The target was Rho GTPase-activating protein gacD from Dictyostelium discoideum.

Target sequence: APFSSATLSFINIFKIITALKKTNAIETEGLFRVNGNAESVRSLWLMLNNVQEAIPVDGNSSAHDLAGLLKLYLRESKFPLVPLELFTSPAVPATIDEARVFVEEKLPTENVRVLSYLIEYLEQVSLKSSINKMNPIGLGVCFAPNILRSVNTNPSNPQFQVHMTNIQSHCNFITLLIENRLKIF

Starting antibody Fv, with heavy (HC) and light (LC) chains each numbered sequentially: VH: EVQLVESGGGVVQPGRSLRLSCSASGFTFSDYAMSWVRQAPGKGLEWVAYISGSGDSTVYPDSVKGRFTISRDNSKNTLFLQMDSLRPEDTGVYFCARDTPYWEGLSSFDYWGQGTPVTVSS VL: DIQMTQSPSSLSASVGDRVTITCRASQDISDYLTWYQQTPGKAPKLLIYDASRLQSGVPSRFSGSGSGTDYTFTISSLQPEDIATYYCQQYYSYPWTFGQGTKLQIT

In silico complex, binder last:
């Protein structure tokens, strides 16, 4: 059955990315690669879940904390943005055509909307890589574990154990999306 | 103060099993991915298992895959390594190592335990 | 697997000397490289991550540099407490692999 993003809110992704844009985070060296303060990131996440308003960006919030918040939000959503179960047949897309088919035919429409918006921002970050030092491969490494997750929490299910090649193929998939956004979405 | 304390090492015959434990304190355990790293006598370091903060994702190198199982109990702040079908080449000191918060992706190990010795010999 | 080769395997130097250790990866690892210090009988200690970023609490005499496949670890002025084995480690892709180590001794 298709997976829903009902608990992964487009509004919350929009709020976090809006905060990143307002702080001009795109010009921050190591954005998404350099860790934010773990306590600050957790505090922002709790605030996001309990407040309908925009994320406060004045005061002590750093670009790295907001970047961490985006990754944590993707990781903690009840249902993954891209469920790993969708890759059992077909395998992880490795070409532009395979990725486009996956997005058009396998991923639920609301997940596609969220993913497209997120990848658009990551593409913008990568276009400023001369300043922020974050290219599509680096962003793929940072985001793949948070975007691509199993719905099934049973640790004994072998198809959800992570092998070395599976992690690399997951990073490559996100890299492919960033590099080829307009051809895929 | 971050502390990681390993236990459960010992001397066992080949083919037998051991279960290592690592007790964590001084940080929010469930926020962090954890690994086991081993060091054979007089040799270098070898990573042997990874587990995500939630426990949903595990990774192993080919040398131990199918024989070792990493697990965690976040309610008890404890990391485990079940080592089955032990071989003499598994002999070494086993360290529990903390990665960065699980949402930060791949990273390096910022805190290590003292290690627990494992000897596999007849 | 990404192989990490350290050079030299061992070295001796005097207090106050500048010490340089190199680490070569079998492929580009995009600065996903960590340097550890391990004193005898102790666990490794993280000194430098992301090739050049100094871990909190680590003395400024330690530094890292390099890119691509070639990375360098430097102690600007060797101190007696720096006697240890030093390891590089890549975390670009699994399996995470370490260099074979460089044993540093003081003459």
């Amino acid at each position: 059955a298709p997976f829903s993003s009902a608990t992964l809110s487009f509004i919350n992704i929009f709020k976090i990315i809006t905060a990143l844009k307002k702080t001009n985070a795109i010009e921050t060296e190591g954005l998404f690669r350099v860790n934010g303060n773990a306590e600050s990131v957790r505090s922002l996440w709790l605030m996001l879940n309990n407040v309908q308003e925009a994320i406060p960006v004045d005061g002590n919030s750093s670009a790295h904390d907001l970047a961490g918040l985006l990754k944590l939000y993707l990781r903690e959503s009840k249902f993954p943005l891209v469920p790993l179960e969708l890759f059992t047949s077909p395998a992880v897309p490795a070409t532009i055509d395979e990725a486009r088919v996956f997005v058009e035919e396998k991923l639920p429409t609301e997940n596609v909307r969220v993913l497209s918006y997120l990848i658009e921002y990551l593409e913008q970050v990568s276009l400023k890589s001369s300043i922020n030092k974050m290219n599509p491969i680096g962003l793929g490494v940072c985001f793949a574990p948070n975007i691509l997750r199993s719905v099934n929490t049973n640790p004994s299910n072998p198809q959800f154990q992570v092998h070395m090649t599976n992690i690399q193929s997951h990073c490559n998939f996100i890299t492919l999306l960033i590099e080829n956004r307009l051809k895929i979405f | 103060e971050v502390q990681l304390v390993e236990s459960g090492g010992g001397v066992v015959q080949p083919g037998r099993s051991l279960r290592l434990s690592c007790s964590a304190s001084g940080f929010t355990f469930s926020d962090y991915a954890m690994s086991w790293v081993r060091q054979a006598p007089g040799k270098g370091l070898e990573w042997v298992a990874y587990i995500s903060g939630s426990g949903d994702s595990t990774v192993y190198p080919d040398s131990v895959k199918g024989r070792f199982t990493i697990s965690r109990d976040n309610s008890k702040n404890t990391l485990f390594l079940q080592m089955d079908s032990l071989r003499p080449e598994d002999t070494g000191v086993y360290f529990c190592a903390r990665d960065t918060p699980y949402w930060e992706g791949l990273s390096s190990f910022d805190y290590w335990g003292q290690g627990t010795p494992v000897t596999v010999s007849s | 697997d990404i192989q990490m080769t350290q050079s030299p395997s061992s070295l001796s130097a005097s207090v106050g000397d500048r010490v340089t250790i190199t680490c070569r990866a079998s492929q580009d690892i995009s600065d996903y490289l960590t340097w550890y210090q391990q004193t005898p009988g102790k666990a490794p200690k993280l000194l430098i991550y992301d090739a050049s970023r100094l871990q909190s609490g680590v003395p400024s005499r330690f530094s890292g540099s390099g890119s691509g496949t070639d990375y360098t670890f430097t102690i600007s002025s060797l101190q007696p407490e720096d006697i240890a084995t030093y390891y590089c480690q890549q975390y670009y892709s699994y399996p995470w692999t370490f260099g074979q180590g460089t044993k540093l001794q003081i003459t």

All structures and effects described here were predicted, and none came from measurement.

The first mutant changed Y to M at LC position 92, in CDR-L3, where the tyrosine only grazed target Q168. With this change, predicted binding stayed level. The methionine lay against target H163 and M164 and formed a backbone-to-backbone hydrogen bond with M164. The antibody also shifted, gaining hydrogen bonds from HC S30 and HC Y50 while HC W103 lost contact with target G68. The rearrangement apparently brought no net benefit, and the starting design remained the baseline.

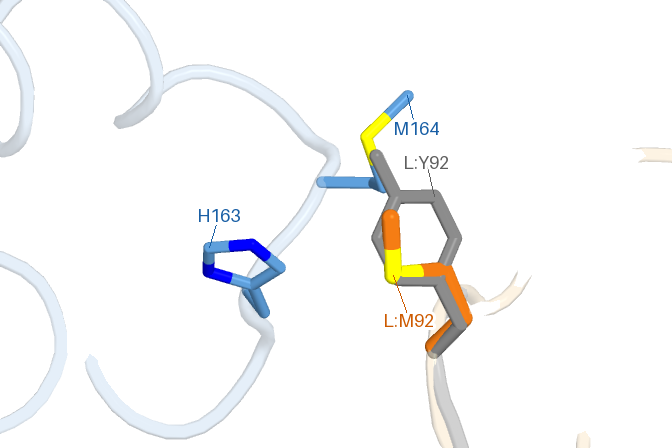
The change of Y to M at LC position 92 is shown near target H163 and M164, with the old binder laid onto the new pose, the old side chain gray, the new one orange and target residues blue. Dashes in these pictures mark polar contacts in a single prediction; the discussion ignores those that don't recur across predictions.

The next mutant changed D to W at LC position 50, in CDR-L2, where the aspartate formed a salt bridge with target R33. In the prediction, this change seemed inconsequential for binding. The antibody shifted, the tryptophan rested on target G30, R33, K133 and M134, and HC D56 and HC Y102 gained hydrogen bonds. These contacts may have only made up for the lost charge pair. The change was not kept.

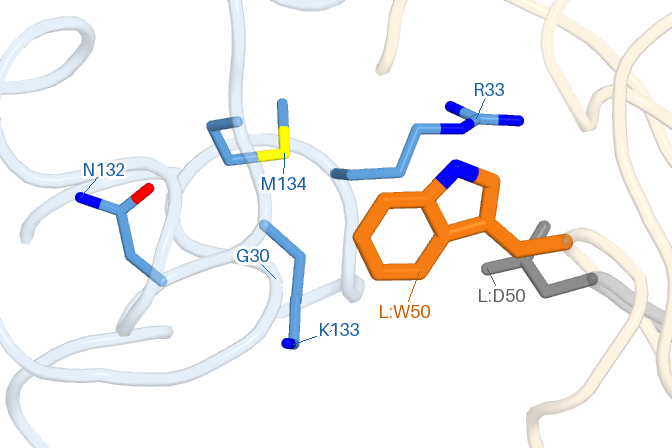
The change of D to W at LC position 50 is shown with target G30, R33, N132, K133 and M134.

In CDR-H3, Y to D at HC position 102 was examined. The tyrosine lay against target L72, R75 and E76 and hydrogen-bonded to E76. Modelled binding was enhanced by the change. The aspartate kept only the contact with target R75, to which it added a salt bridge. A short polar side chain probably suited the space beside this helical arginine better than a bulky ring, even though it touched fewer residues. This mutant became the baseline.

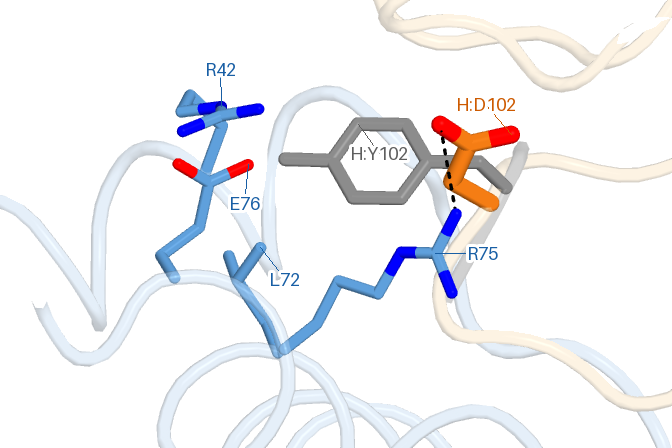
The change of Y to D at HC position 102 is shown with target R42, L72, R75 and E76.

Another CDR-H3 mutant changed S to H at HC position 108, where the serine had no consistent contact with the target. The resulting antibody was predicted to bind about as tightly as the baseline. The histidine just brushed target N35. The pose moved, bringing HC D56, T58 and V59 into contact with target Q159, V162 and I167, respectively, but these additions gave no evident advantage. The serine was retained.

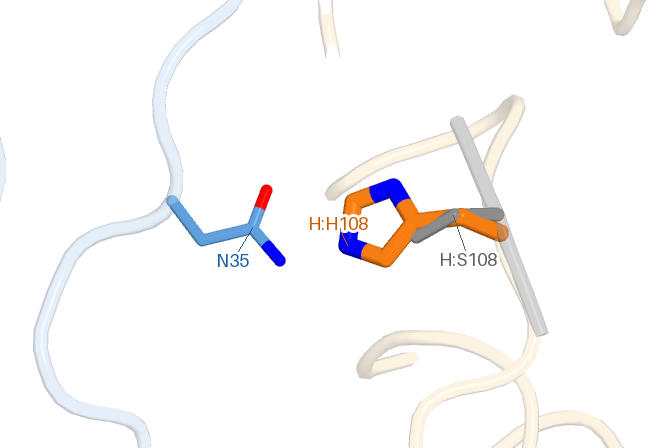
The change of S to H at HC position 108 is shown with target N35.

The same serine, still without a steady partner, was then changed from S to T at HC position 108. Computed affinity was essentially unchanged. Threonine also made no lasting contact, probably because its extra methyl group added bulk without extending its reach. Contacts appeared elsewhere, including hydrogen bonds from HC T28 to target E39 and from HC T58 to target Q161, but the baseline stood.

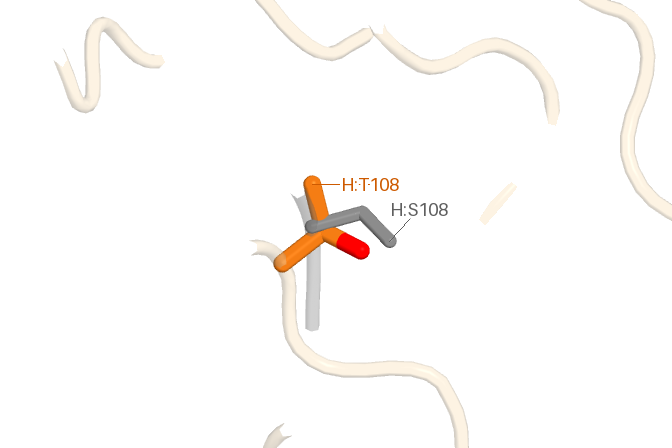
The change of S to T at HC position 108 is shown, with no target residue near enough to draw.

In CDR-L2, a mutant changed R to K at LC position 53. The arginine formed a salt bridge with target E29 and rested against target V34. The prediction amounted to a large loss for binding. The mutant could not be placed reliably on the target, so its contacts could not explain the result. Lysine retains the positive charge, which suggested that the longer reach of arginine, or its flat group of several hydrogen-bond donors, mattered beside this target loop. The arginine stayed.

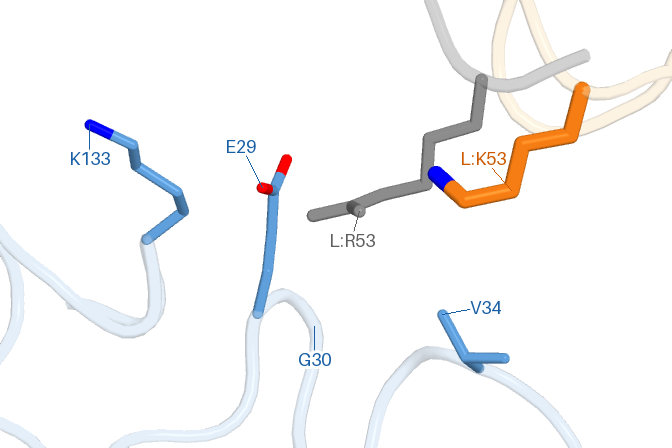
The change of R to K at LC position 53 is shown with target E29, G30, V34 and K133.

The next mutant changed S to Y at HC position 108, again replacing the serine that lacked a steady target contact. Predicted binding rose. The tyrosine hydrogen-bonded to target N35, and hydrogen bonds involving backbone atoms appeared between LC S30 and target R33 and between LC R53 and target E29. Its long, hydroxyl-tipped side chain plausibly spanned a gap that serine and threonine could not cross and histidine scarcely bridged. HC Y108 joined HC D102 in the baseline.

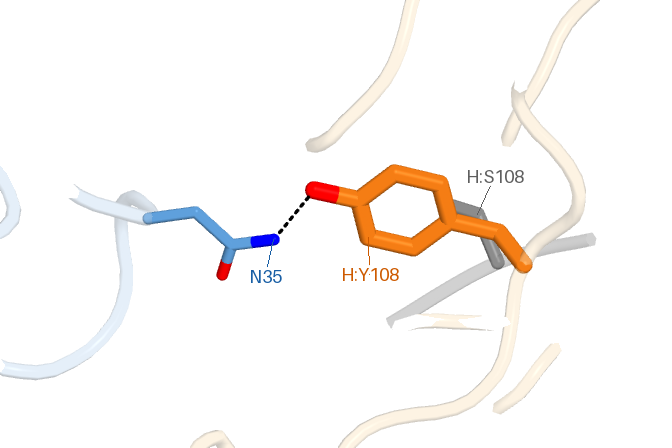
The change of S to Y at HC position 108 is shown with target N35.

In CDR-H2, V was changed to Y at HC position 59, where the valine made only glancing contact with target M164. Placed in the baseline, the change appeared to make little difference to modelled binding. The ring packed more fully against target M164, but HC D102 lost its packing on target R75, and the hydrogen bonds from HC Y108 to target N35 and from LC R53 to the target E29 backbone disappeared. Those losses may have offset the local gain, and the change was set aside.

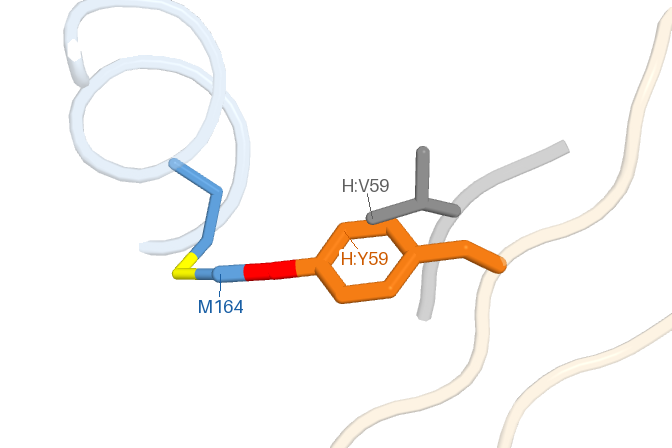
The change of V to Y at HC position 59 is shown with target M164.

Next, V to W at HC position 59 was examined, replacing the same valine at the edge of target M164. Predicted binding was largely unaffected. The tryptophan settled against target I167 instead. HC S52 and HC S54 gained hydrogen bonds to target R75, and HC L106 met target C142, while HC Y108 lost its bond to target N35. The larger ring seemed to redistribute contacts without strengthening the whole, so valine remained.

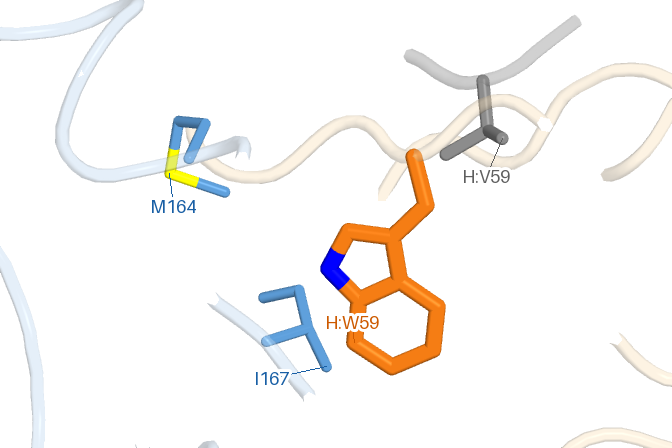
The change of V to W at HC position 59 is shown with target M164 and I167.

A further mutant changed V to F at HC position 59, again starting from the light contact with target M164. It was computed to bind about as tightly as the baseline and was not carried forward. The phenylalanine lay against target M164 and HC S57 met target F160, while LC R53 lost its hydrogen bond to the target E29 backbone. This hydrophobic patch apparently accommodated all three aromatic side chains without rewarding their added size.

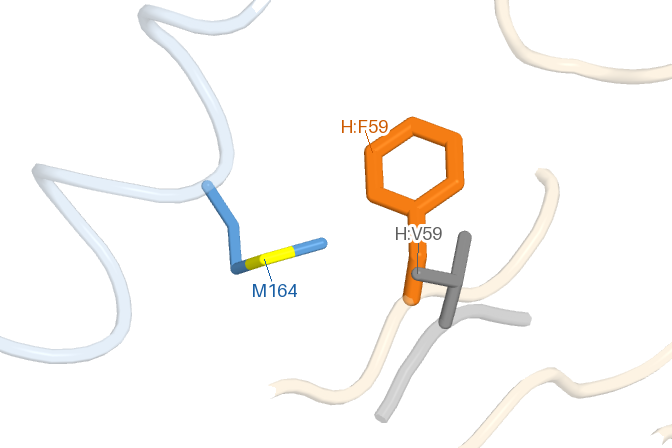
The change of V to F at HC position 59 is shown with target M164.

In CDR-L1, Y was changed to M at LC position 32, where the ring rested on target R33. Predicted affinity improved. The methionine preserved that contact and also reached target V141, although the hydrogen bond from LC R53 to the target E29 backbone was lost. A flexible nonpolar chain probably fitted between the loop arginine and the helical valine more readily than a rigid ring. LC M32 was added to the baseline.

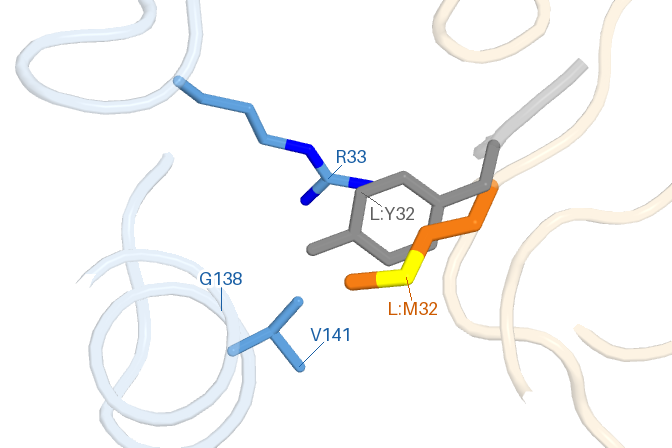
The change of Y to M at LC position 32 is shown with target R33, G138 and V141.

Another mutant changed D to T at HC position 56, in CDR-H2, where the aspartate skimmed target F160. Judged by the prediction, this was neither a gain nor a loss for binding. The threonine lay against target T153, HC D31 and HC W103 gained packing against target R42, and HC S57 met target M164. Meanwhile LC R53 lost its salt bridge with target E29, perhaps cancelling these gains. The baseline kept its aspartate.

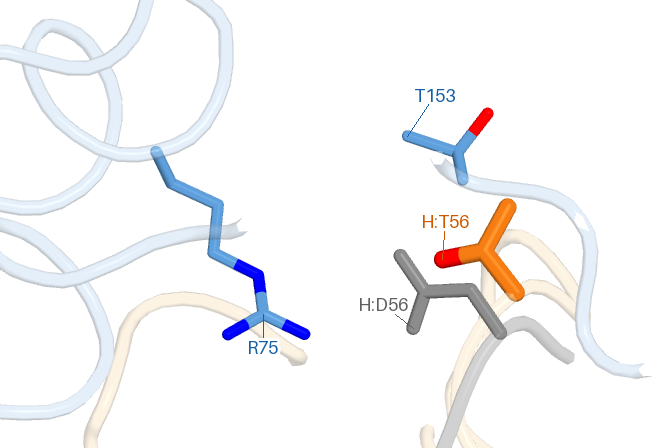
The change of D to T at HC position 56 is shown with target R75 and T153.

Nearby, S was changed to D at HC position 54, where the serine had no stable target contact. Modelled binding stayed level. The aspartate only just reached target R75, presumably too loosely to profit from its opposite charge. Elsewhere, packing was gained on target R42, I137 and M164, but lost between LC R53 and target V34. The change was not adopted.

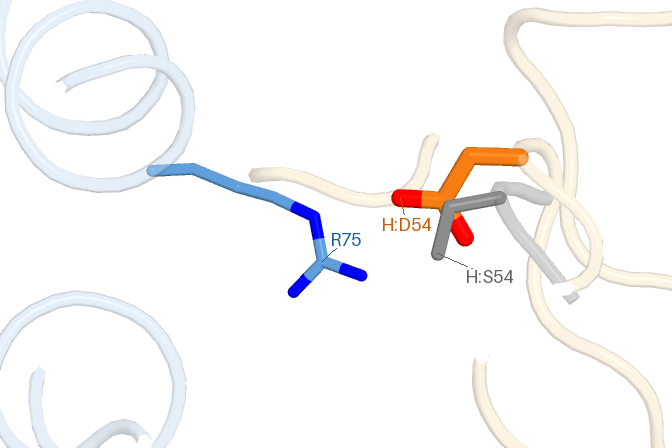
The change of S to D at HC position 54 is shown with target R75.

In CDR-H3, a mutant changed D to T at HC position 102, where the aspartate lay against target R75 and formed a salt bridge with it. In the prediction, this change appeared favorable to binding, and it was kept. The threonine retained the packing without the salt bridge, and HC E104 gained a backbone hydrogen bond to target K71. Negative charge was therefore not required here. Taken together, tyrosine, aspartate and threonine suggested a preference for a compact polar residue, with threonine perhaps also helping to position the neighboring backbone.

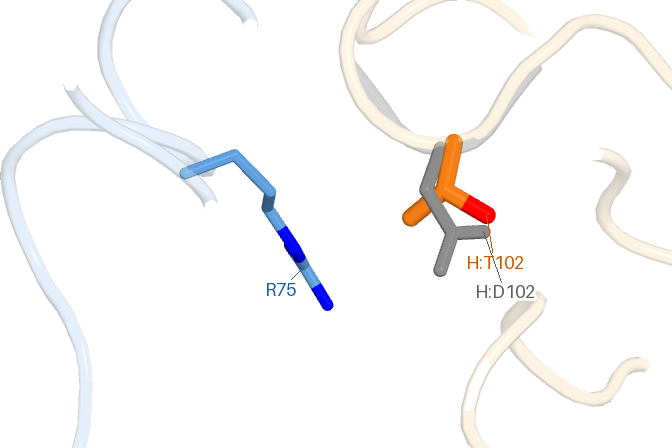
The change of D to T at HC position 102 is shown with target R75.

The best design of the series differed from the start by Y to T at HC position 102, S to Y at HC position 108 and Y to M at LC position 32. It was predicted to bind far better than the starting antibody, and its interface was modelled with confidence.

Final sequence: VH: EVQLVESGGGVVQPGRSLRLSCSASGFTFSDYAMSWVRQAPGKGLEWVAYISGSGDSTVYPDSVKGRFTISRDNSKNTLFLQMDSLRPEDTGVYFCARDTPTWEGLSYFDYWGQGTPVTVSS VL: DIQMTQSPSSLSASVGDRVTITCRASQDISDMLTWYQQTPGKAPKLLIYDASRLQSGVPSRFSGSGSGTDYTFTISSLQPEDIATYYCQQYYSYPWTFGQGTKLQIT

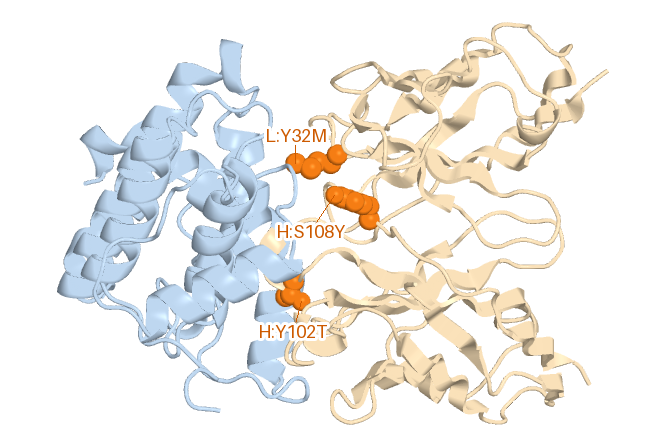
The whole final complex is shown with the target pale blue, the binder pale orange and the side chains that differ from the start as orange spheres.

For this target, the predictions favored a CDR-H3 that combined a large aromatic residue with a compact polar neighbor. HC W103 lay against target A38, V41, G68, K71, L72 and R75 and made a backbone hydrogen bond to target N146, while HC T102 rested on target R75. Acidic residues met the surrounding positive charges, with HC D31, D56 and E104 pairing with target R42, R75 and K71, respectively. Nonpolar contacts came from HC L106 on target R33 and C142 and from LC Y94 on target I167. Of these positions, only HC 56, which tolerated threonine, and HC 102 were varied, so the other roles were inferred from contacts alone. Tyrosine was preferred at HC 108, although its bond to target N35 did not persist in the final complex, leaving the reason uncertain.

On the LC side, the predictions favored surrounding target R33 with backbone hydrogen bonds from LC S30 and D31, a salt bridge from LC D50 (where tryptophan served about as well), and a flexible nonpolar LC M32 that also reached target V141. They favored arginine at LC 53, beside target E29 and V34, and lysine there was the clearest change to avoid. Tyrosine at HC 102 and LC 32 was less favorable than the smaller replacements, while aromatic bulk at HC 59, aspartate at HC 54 and methionine at LC 92 brought no predicted benefit.